Designing an antibody against a glycerol operon regulatory protein

The target is a glycerol operon regulatory protein from Micrococcaceae, and the sequence used here may be just one domain of it.

Target sequence: MTEPRRSSVQSVERALALIEVVASRGGAATLSELSSVTDLPAATVHRLLRTLITSGYLVQMQDRRYGLSDKLVPIGDAAARRNRL

The binder is an antibody Fv with a heavy and a light chain, each numbered sequentially as shown rather than by an antibody convention.

Starting design: VH: QVQLQESGPGLVKPSETLSLTCTVSGGSLSDYRWSWIRQPPGKGLEWIGYINYEEVARYNPSLKSRVTISVDTAKNQFSLNLNSVTAADTAVYYCAREPNPLLLASGGMSGMDVWGQGTPVTVSS VL: DIVMTQSPLSLPVTPGEPASMSCRSSQSLLGYFGLNMLDWYLQKPGQSPQLLIYLGSNRASGVSDRFSGSGSGTNFTLKISRVEAEDVGVYYCMQSVQRPFTFGPGTKVDIK

Predicted structure:
């Protein structure tokens, strides 16, 4: 019996890291910057970015940068309200 | 427990290539950075570079034109090649393991938590 | 490159007494996740370095609670609450916030 594999934790961690890197760069970053910070191949980063865009968490900007989506605003507001309780 | 062991020749002639291998036992290569660090006699530590399971390598710019780090997942090993060596490359060479920084968001660890014993390399005619 | 400095470079100690040393960086070590990317290593005589503290303040597995790290940004401190003879060696700090990763010059701890 092979040891059970942890489901999809790696891709979730990678996607969350991409959001954090974009946020740390003022809300936008290039593919090159994202690949450099994460130590992931550009093709891997691009695939994750497409999923984040189709899921509505990132947007592709006209200048080839990837930006945070406005979807994140109400998520952040909800977290802030919980901290005041 | 995970153990790292450096191997390779201890004496290298100037202008030749220094080649070292680190064998990883008791653990997988995935989810870690695999690093090389060196220490000249009586001096401090210098980071050379690392490679990960995805074969992404990063190098100290001071060595980038001469250094290659590679990984062999079938042998559970990673290697250092340093071309065109001089006496300045005389040092003890260490391999080390570092957790993948992408795991920090999930409360992961950081830092080079396992080191090899080190292998002395002398560059001399 | 981020320049790391340590003081003192030599720290004579008496067993049973506390000890303290500092590490400073030329730039903030605050990383992408809001974490201080600063580690401490001990190299005992004739041995490989070993990780003591990671992310500024977290003890590595198996490290005595006599060791504690503190600080933020550019200024970090390592403390030993009660020095033991086996604490002799060179203590290095290292930043991993940006490549190339750089070590401090070390603080050499010796018994008086």
């Amino acid at each position: 019996m092979t040891e059970p594999r942890r489901s999809s934790v790696q891709s979730v961690e990678r996607a969350l890291a991409l959001i954090e890197v974009v946020a740390s760069r003022g809300g936008a970053a290039t593919l090159s910057e994202l690949s450099s910070v994460t130590d992931l191949p550009a093709a891997t980063v691009h695939r994750l970015l497409r999923t984040l865009i189709t899921s509505g968490y990132l947007v592709q900007m006209q200048d080839r940068r990837y930006g945070l989506s406005d979807k994140l605003v109400p998520i952040g507001d909800a977290a802030a309200r919980r901290n005041r309780l | 427990q995970v153990q790292l062991q450096e191997s390779g020749p201890g004496l290298v002639k100037p202008s030749e290539t220094l080649s070292l291998t680190c064998t990883v036992s008791g653990g997988s290569l995935s989810d870690y950075r695999w690093s090389w660090i060196r220490q000249p006699p009586g001096k401090g530590l210098e980071w050379i570079g690392y490679i990960n399971y995805e074969e992404v390598a990063r190098y100290n710019p001071s060595l980038k034109s001469r250094v290659t780090i590679s990984v062999d997942t079938a042998k559970n090993q990673f290697s250092l090649n340093l071309n065109s060596v001089t006496a300045a490359d005389t040092a003890v060479y260490y391999c080390a393991r570092e957790p993948n920084p992408l795991l920090l968001a999930s409360g992961g660890m950081s830092g080079m938590d396992v080191w090899g014993q080190g292998t002395p390399v002398t560059v001399s005619s | 490159d981020i320049v790391m400095t340590q003081s003192p470079l030599s720290l004579p100690v008496t067993p049973g007494e506390p000890a303290s040393m500092s590490c400073r960086s030329s730039q903030s070590l605050l990383g992408y996740f809001g974490l201080n990317m600063l580690d401490w290593y001990l190299q005992k005589p004739g041995q490989s370095p070993q990780l003591l503290i990671y992310l500024g303040s977290n003890r590595a597995s198996g490290v005595s609670d006599r060791f504690s790290g503190s600080g933020s940004g550019t200024n970090f401190t390592l403390k030993i609450s009660r020095v033991e003879a086996e604490d002799v060696g060179v203590y290095y700090c290292m930043q991993s916030v940006q490549r190339p990763f750089t070590f401090g010059p070390g603080t050499k701890v010796d018994i008086k």

All structures and binding effects described here are computed, and none has been measured at the bench.

The site spans a helical stretch around target R14 to S24, another at S35 to T38, and the loop from D39 to P41. In the starting model, heavy R33, heavy R58 and light R99 form salt bridges with target D39, while heavy Y50 hydrogen-bonds to it. Heavy E54 pairs with target R14. Each candidate is compared with the parent, meaning the best design so far.

1. What follows from S to V at heavy position 106 and Y to P at light position 32? Prediction: The pair is harmless, and the parent stays. In the third heavy-chain loop, CDR-H3, V106 finds target L16, and heavy L102 gains target R14. Light P32 gives up the tyrosine's packing on target V37 and hydrogen bond to R25, only grazing S24. Light R99 also loses its bond to the target S36 backbone. Gains and losses may cancel.

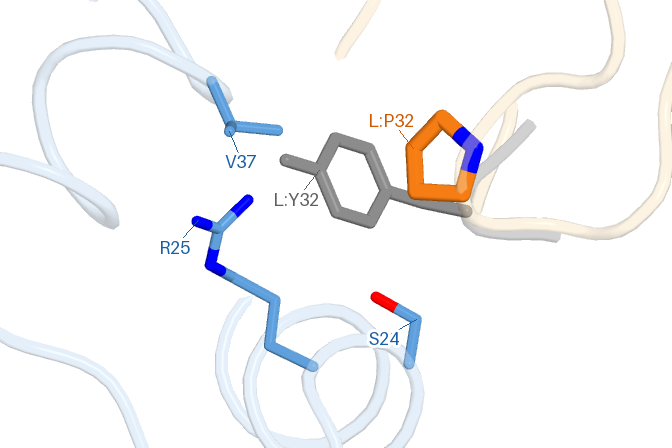
Light Y to P at position 32 near target S24, R25 and V37, with the old side chain gray, the new one orange and target residues blue. Only one of the repeated predictions is pictured each time, with dashes for its possible hydrogen bonds; some don't hold up in repeat predictions, and the text doesn't count them.

2. How does the design fare with L to I at heavy position 103 and F to W at light position 33? Prediction: The calculation sees little difference, so neither is kept. Heavy L103 only brushed target E13, and I103 has no lasting contact. The larger light W33, in CDR-L1, still lies against target E20 and also reaches S24, apparently to little effect.

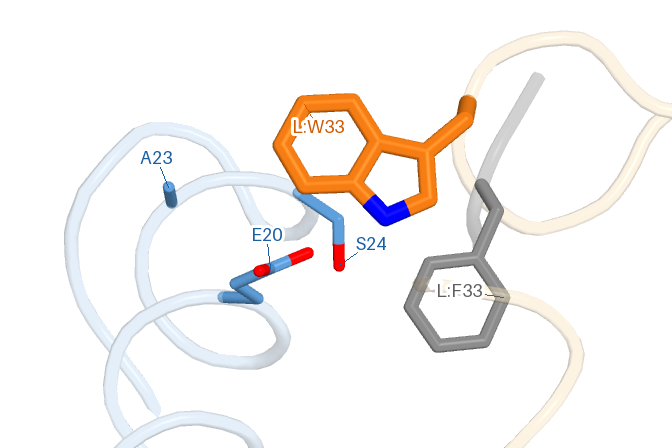
Light F to W at position 33 with target E20, A23 and S24, the old binder overlaid on the new pose.

3. What about L to I at heavy position 102 with F to Y at light position 33? Prediction: This candidate comes out ahead and becomes the parent, carrying both mutations forward. Heavy I102 keeps the leucine's packing against target T38 and L40 and adds R14 and A17. Light Y33 rests on target E20 as phenylalanine did. Isoleucine branches closer to the backbone and may fit this largely nonpolar patch better, though the two mutations cannot be credited separately.

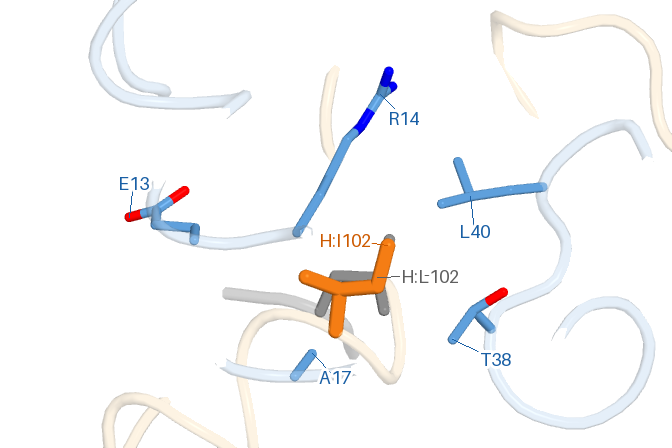
Heavy L to I at position 102 with target E13, R14, A17, T38 and L40.

4. What is the effect of R to N at heavy position 33 and I to E at heavy position 102? Prediction: The loss is large. The model cannot place the antibody reliably, so the new contacts are unknown. Asparagine lacks the charge with which heavy R33, in CDR-H1, paired with target D39. Glutamate puts a charge where isoleucine lay against target A17 and L40. Either could be costly.

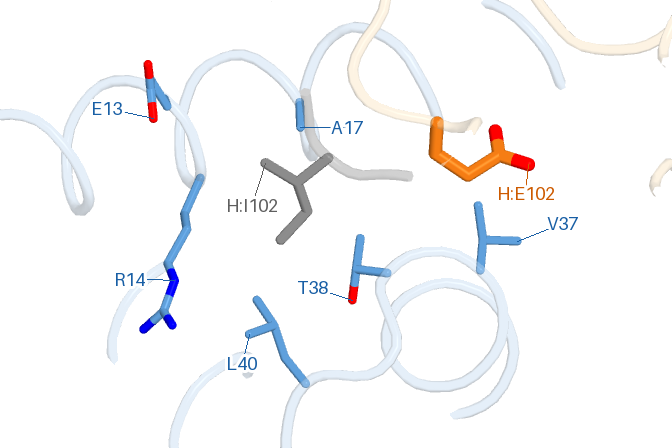
Heavy I to E at position 102 with target E13, R14, A17, V37, T38 and L40, the candidate overlaid on the parent's pose.

5. How do Y to W at heavy position 50 and Y to G at light position 32 compare with the parent? Prediction: They are strongly disfavored. Heavy W50, in CDR-H2, still packs against target D39 but lacks the hydroxyl and loses the hydrogen bond. Light G32 has no side chain to cover target V37. Heavy R58 and light R99 also lose their hydrogen bonds to target S35 and S36, suggesting that the surrounding polar network loosens.

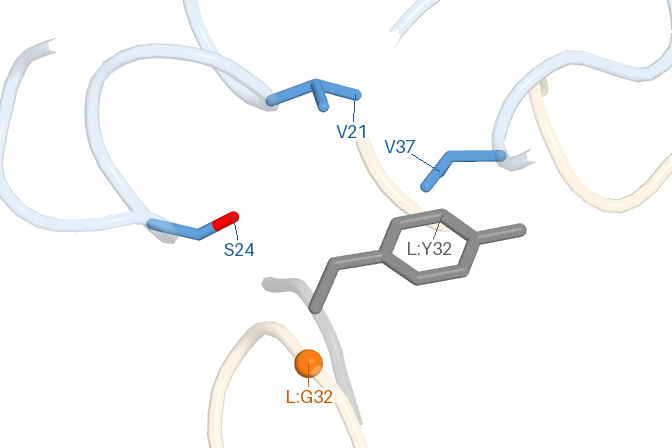
Light Y to G at position 32 with target V21, S24 and V37.

6. What happens with Y to P at heavy position 50 and R to Y at heavy position 58? Prediction: The candidate falls far behind. No dependable binding arrangement emerges. Both original residues held target D39, and heavy R58 also bonded to the target S35 backbone. Proline cannot replace the hydroxyl, nor tyrosine the positive charge, which plausibly leaves the aspartate short of partners.

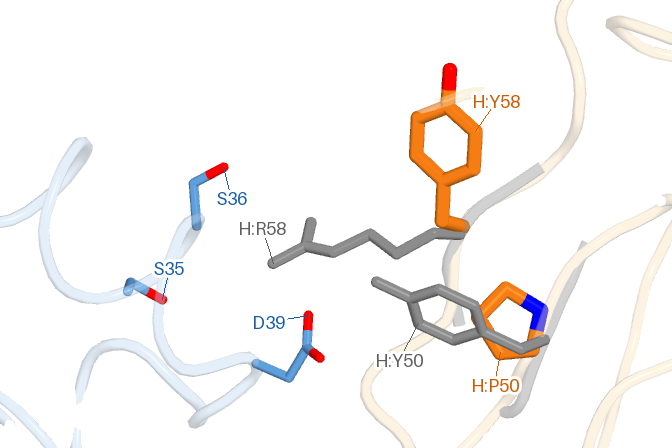
Heavy R to Y at position 58 and Y to P at position 50 with target S35, S36 and D39.

7. What comes of R to S at heavy position 58 and A to G at heavy position 105? Prediction: The pair is expected to hurt. Short, neutral heavy S58 reaches neither target D39 nor S35. Heavy G105 loses the methyl group that touched target A17, and may make the loop more flexible. New packing between light Y32 and target R25 does not appear to compensate.

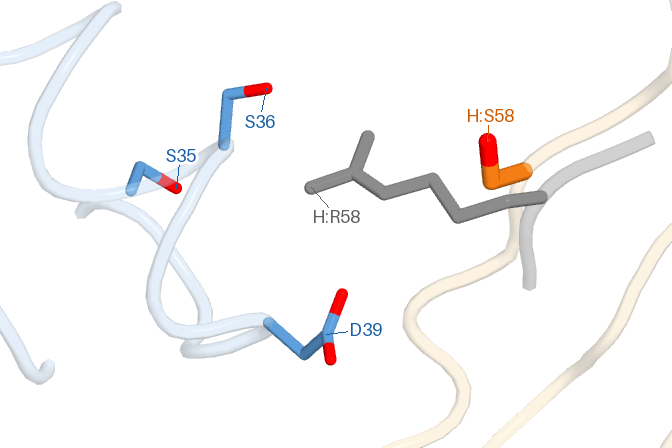
Heavy R to S at position 58 with target S35, S36 and D39.

8. How does the model treat R to Y at heavy position 33 and L to Y at heavy position 103? Prediction: Both together are very harmful. Heavy Y33 packs against target D39 and hydrogen-bonds to it, replacing the salt bridge. Heavy Y103 settles against target E13, which also gains a hydrogen bond from heavy S106. The added contacts do not explain the result, but the lost charge pairing might.

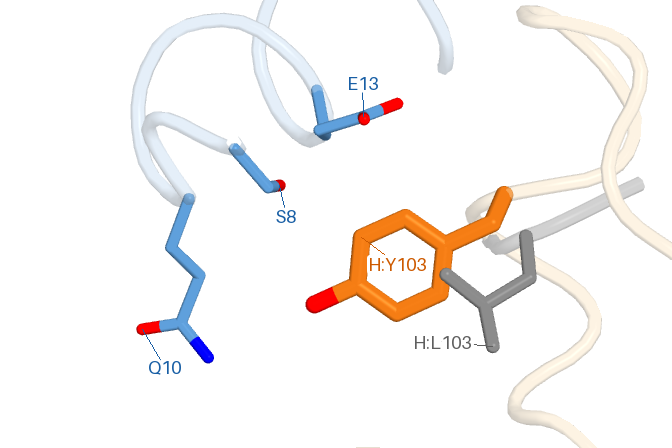
Heavy L to Y at position 103 with target S8, Q10 and E13.

9. What does R to L at both heavy positions 33 and 58 do? Prediction: It is expected to hurt badly. The docking becomes too uncertain to read contacts from. Both arginines formed salt bridges with target D39, and leucine offers neither charge nor a side-chain hydrogen bond. Surrounding a carboxylate with nonpolar groups is generally costly.

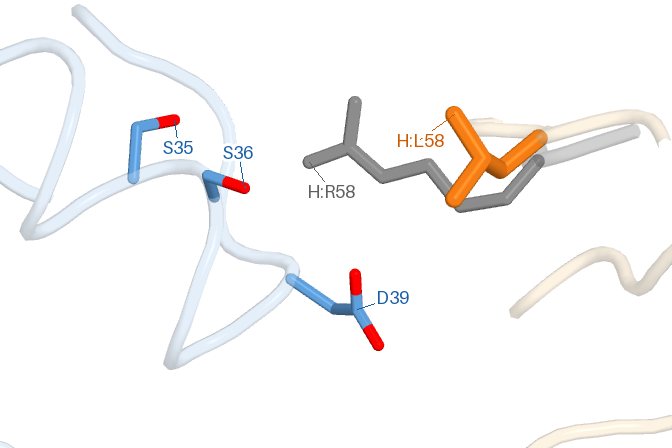
Heavy R to L at position 58 with target S35, S36 and D39, the candidate overlaid on the parent's pose.

10. What is the result of N to P at heavy position 100 and L to I at heavy position 103? Prediction: This is a gain, and both mutations pass into the new parent. The pose shifts. Heavy I103 now packs against target A17, V21, V37 and T38, whereas leucine merely skimmed E13. Heavy P101 gains target T38 and D39, and heavy L104 gains R14, while light Y33 loses its packing on E20. Heavy P100 has no stable contact, where asparagine grazed target T38. Since I103 made no contact in candidate 2, proline may reshape the loop to present it, although the parents also differ.

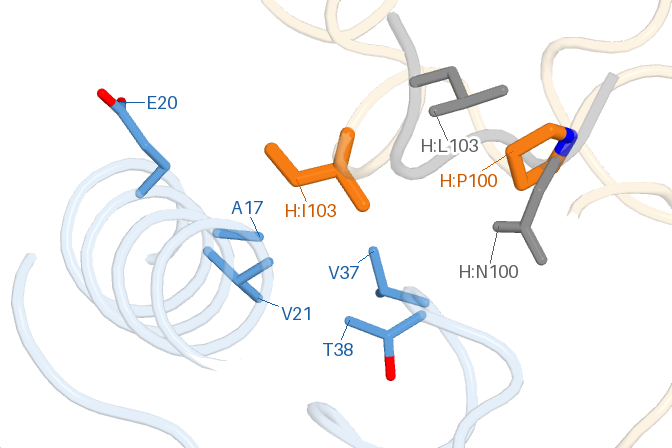
Heavy L to I at position 103 and N to P at position 100 with target A17, E20, V21, V37 and T38, the old binder overlaid on the new pose.

11. Where do P to D at heavy position 101 and Y to N at light position 32 leave the design? Prediction: It ends up far behind the parent. Heavy D101 loses proline's packing on target T38 and D39, and its charge may be repelled by D39. The smaller light N32 no longer covers target S24 and V37. Heavy I103 also lets go of target V37 and T38, and heavy L104 of L40, as if the loop's fit were disturbed.

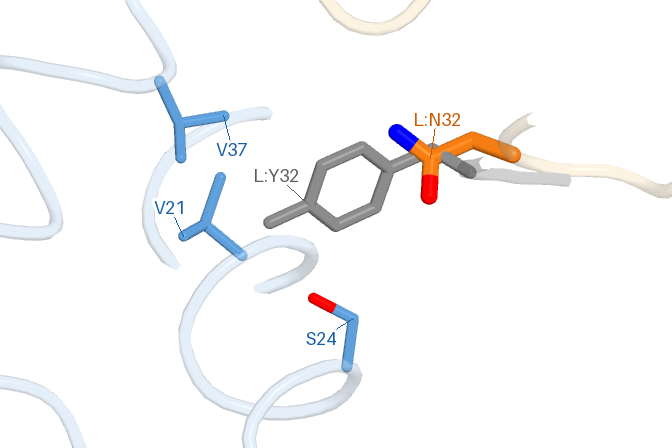
Light Y to N at position 32 with target V21, S24 and V37.

12. What about P to N at heavy position 101 with L to N at heavy position 104? Prediction: The calculation strongly disfavors them. Heavy N101 trades packing on target T38 and D39 for a hydrogen bond to the V37 backbone. Heavy N104 leaves target R14, T38 and L40 and only brushes E13 and A17, while heavy I103 loses V37. Polar amides seem poor substitutes for this nonpolar packing.

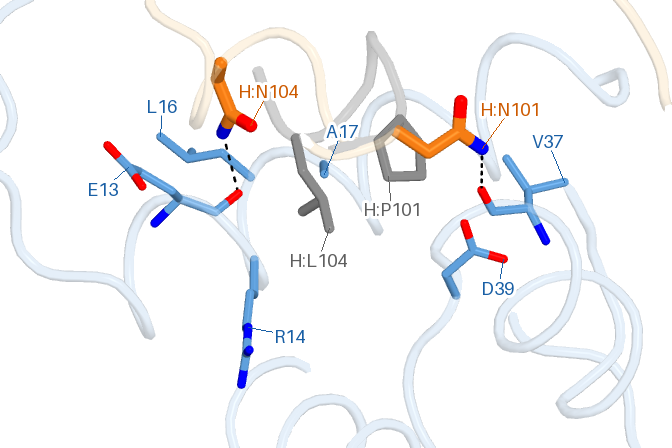
Heavy L to N at position 104 and P to N at position 101 with target E13, R14, L16, A17, V37 and D39, the old binder overlaid on the new pose.

13. How do L to P at heavy position 104 and Y to F at light position 32 fare? Prediction: They bring a large loss. Light F32 preserves the packing on target S24 and V37. Heavy P104, however, meets target E20 instead of R14, T38 and L40, and heavy I103 loses V21. The contacts point toward the proline, which may bend the loop unsuitably, but it is not tested alone.

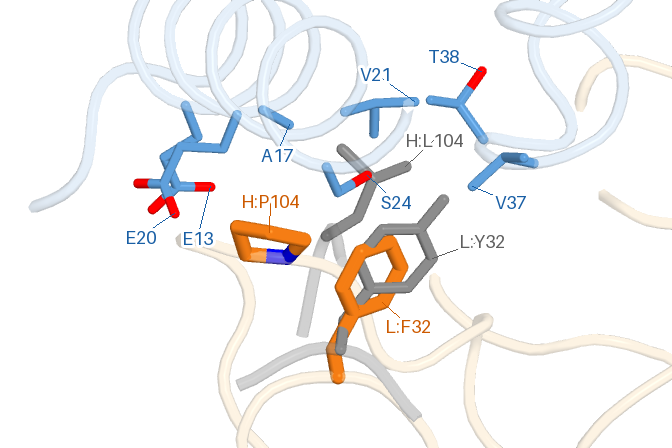
Light Y to F at position 32 and heavy L to P at position 104 with target E13, A17, E20, V21, S24, V37 and T38.

14. What follows from R to G at heavy position 58 and R to Y at light position 99? Prediction: The candidate is heavily disfavored. The model finds no convincing placement for it. In the parent both arginines pair with target D39, heavy R58 bonds to the S35 backbone, and light R99, in CDR-L3, bonds to the backbone and side chain of S36. Glycine and tyrosine probably cannot sustain that network.

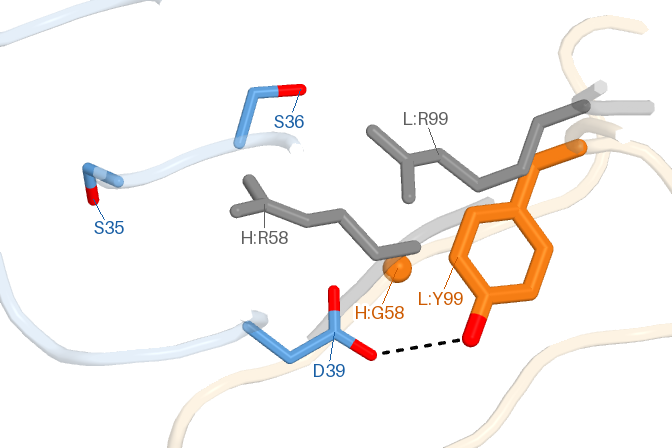
Light R to Y at position 99 and heavy R to G at position 58 with target S35, S36 and D39.

15. What is the effect of L to V at heavy position 104 and Y to L at light position 32? Prediction: The pair comes out behind. Heavy V104 keeps target T38 but seems too short for R14 and L40. Light L32 loses target V37 and hardly meets S24. Heavy I103 exchanges target V37 and T38 for E20, which also gains a hydrogen bond from light Y33. Nonpolar character alone appears insufficient without the matching size and shape.

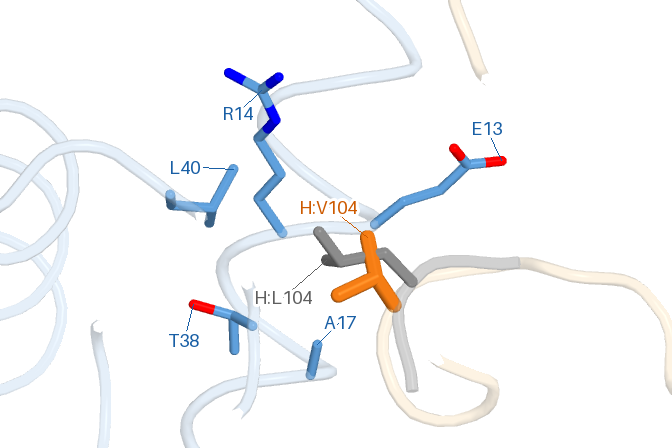
Heavy L to V at position 104 with target E13, R14, A17, T38 and L40.

16. What happens with R to Y at heavy position 33 and Y to A at light position 33? Prediction: The combination is very harmful. As in candidate 8, heavy Y33 offers target D39 packing and a hydrogen bond but no charge. Light A33 loses only a faint touch on target E20. The pose shifts, bringing light Y32 onto target E20 but taking heavy P101 off T38 and D39 and heavy I103 off V37. The repeated result suggests that the salt bridge matters.

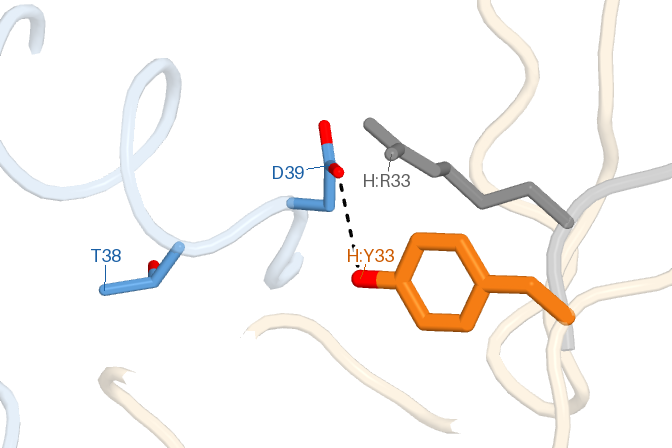
Heavy R to Y at position 33 with target T38 and D39.

17. How does the design respond to R to N at heavy position 58 and I to W at heavy position 102? Prediction: The result is a loss. Heavy N58 hydrogen-bonds to target D39 but gives up the salt bridge and the bond to S35. Heavy I102 has no persistent contact in this parent, whereas W102 spreads over target Q10, E13, R14 and L40. The pose shifts, and heavy I103 loses target A17, V21 and V37. The bulky ring may gain its contacts at its neighbor's expense.

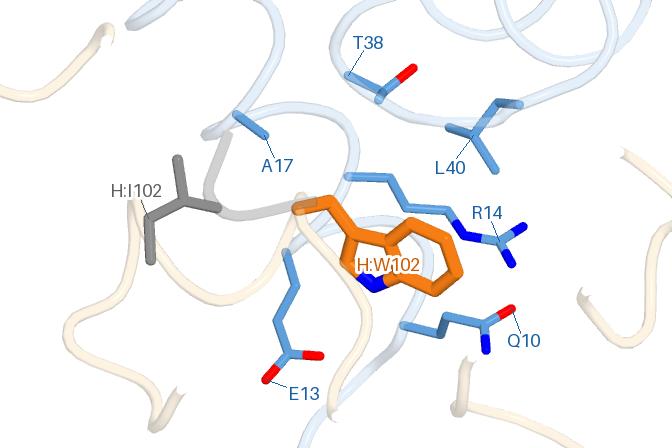
Heavy I to W at position 102 with target Q10, E13, R14, A17, T38 and L40, the old binder overlaid on the new pose.

18. What comes of R to H at heavy position 33 and E to I at heavy position 54? Prediction: The candidate lands far behind, and the parent stays. Its position on the target is too uncertain to interpret. Histidine is shorter than arginine and mostly neutral, so it is probably a poor partner for target D39. Isoleucine cannot form the salt bridge that heavy E54 made with target R14.

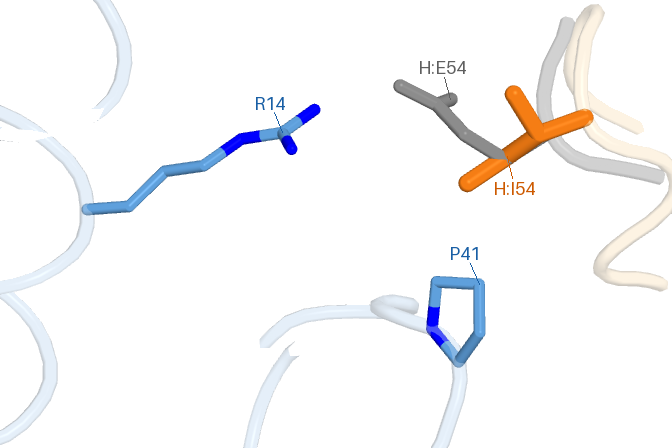
Heavy E to I at position 54 with target R14 and P41, the candidate overlaid on the parent's pose.

The best design overall is candidate 10, predicted to be far better than the start, with moderate confidence in its interface. It carries N to P at heavy position 100, L to I at heavy positions 102 and 103, and F to Y at light position 33.

Final design: VH: QVQLQESGPGLVKPSETLSLTCTVSGGSLSDYRWSWIRQPPGKGLEWIGYINYEEVARYNPSLKSRVTISVDTAKNQFSLNLNSVTAADTAVYYCAREPPPIILASGGMSGMDVWGQGTPVTVSS VL: DIVMTQSPLSLPVTPGEPASMSCRSSQSLLGYYGLNMLDWYLQKPGQSPQLLIYLGSNRASGVSDRFSGSGSGTNFTLKISRVEAEDVGVYYCMQSVQRPFTFGPGTKVDIK

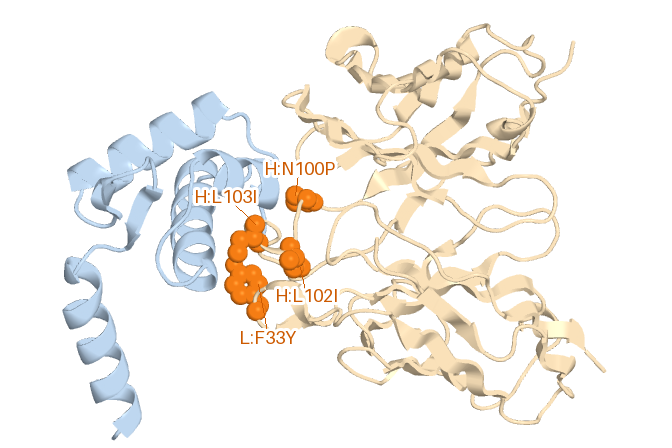
The whole final complex, with the target pale blue, the binder pale orange and side chains that differ from the start as orange spheres.

What does this target want from a binder? Because mutations came in pairs, preferences at single positions are inferences. The predictions favor long, positive side chains around target D39: arginine at heavy 33, heavy 58 and light 99, with the hydroxyl of heavy Y50 alongside. Every candidate replacing one of these comes out behind. In the final model, heavy N52 bonds to the target D39 backbone, heavy V56 covers D39 to P41, and the acidic heavy E54 and D31 pair with target R14 and R6, respectively.

On the helical face, the predictions favor nonpolar CDR-H3 side chains of the right shape: heavy P101 against target T38 and D39, heavy I103 against A17, V21, V37 and T38, and heavy L104 against R14, T38 and L40. Heavy P100 may support them indirectly. Light Y32 covers target S24 and V37, although proline there is tolerated in candidate 1.

The calculations argue against neutral replacements for the arginines, polar residues at heavy 101, shorter or polar ones at heavy 104, and extra bulk that displaces existing packing.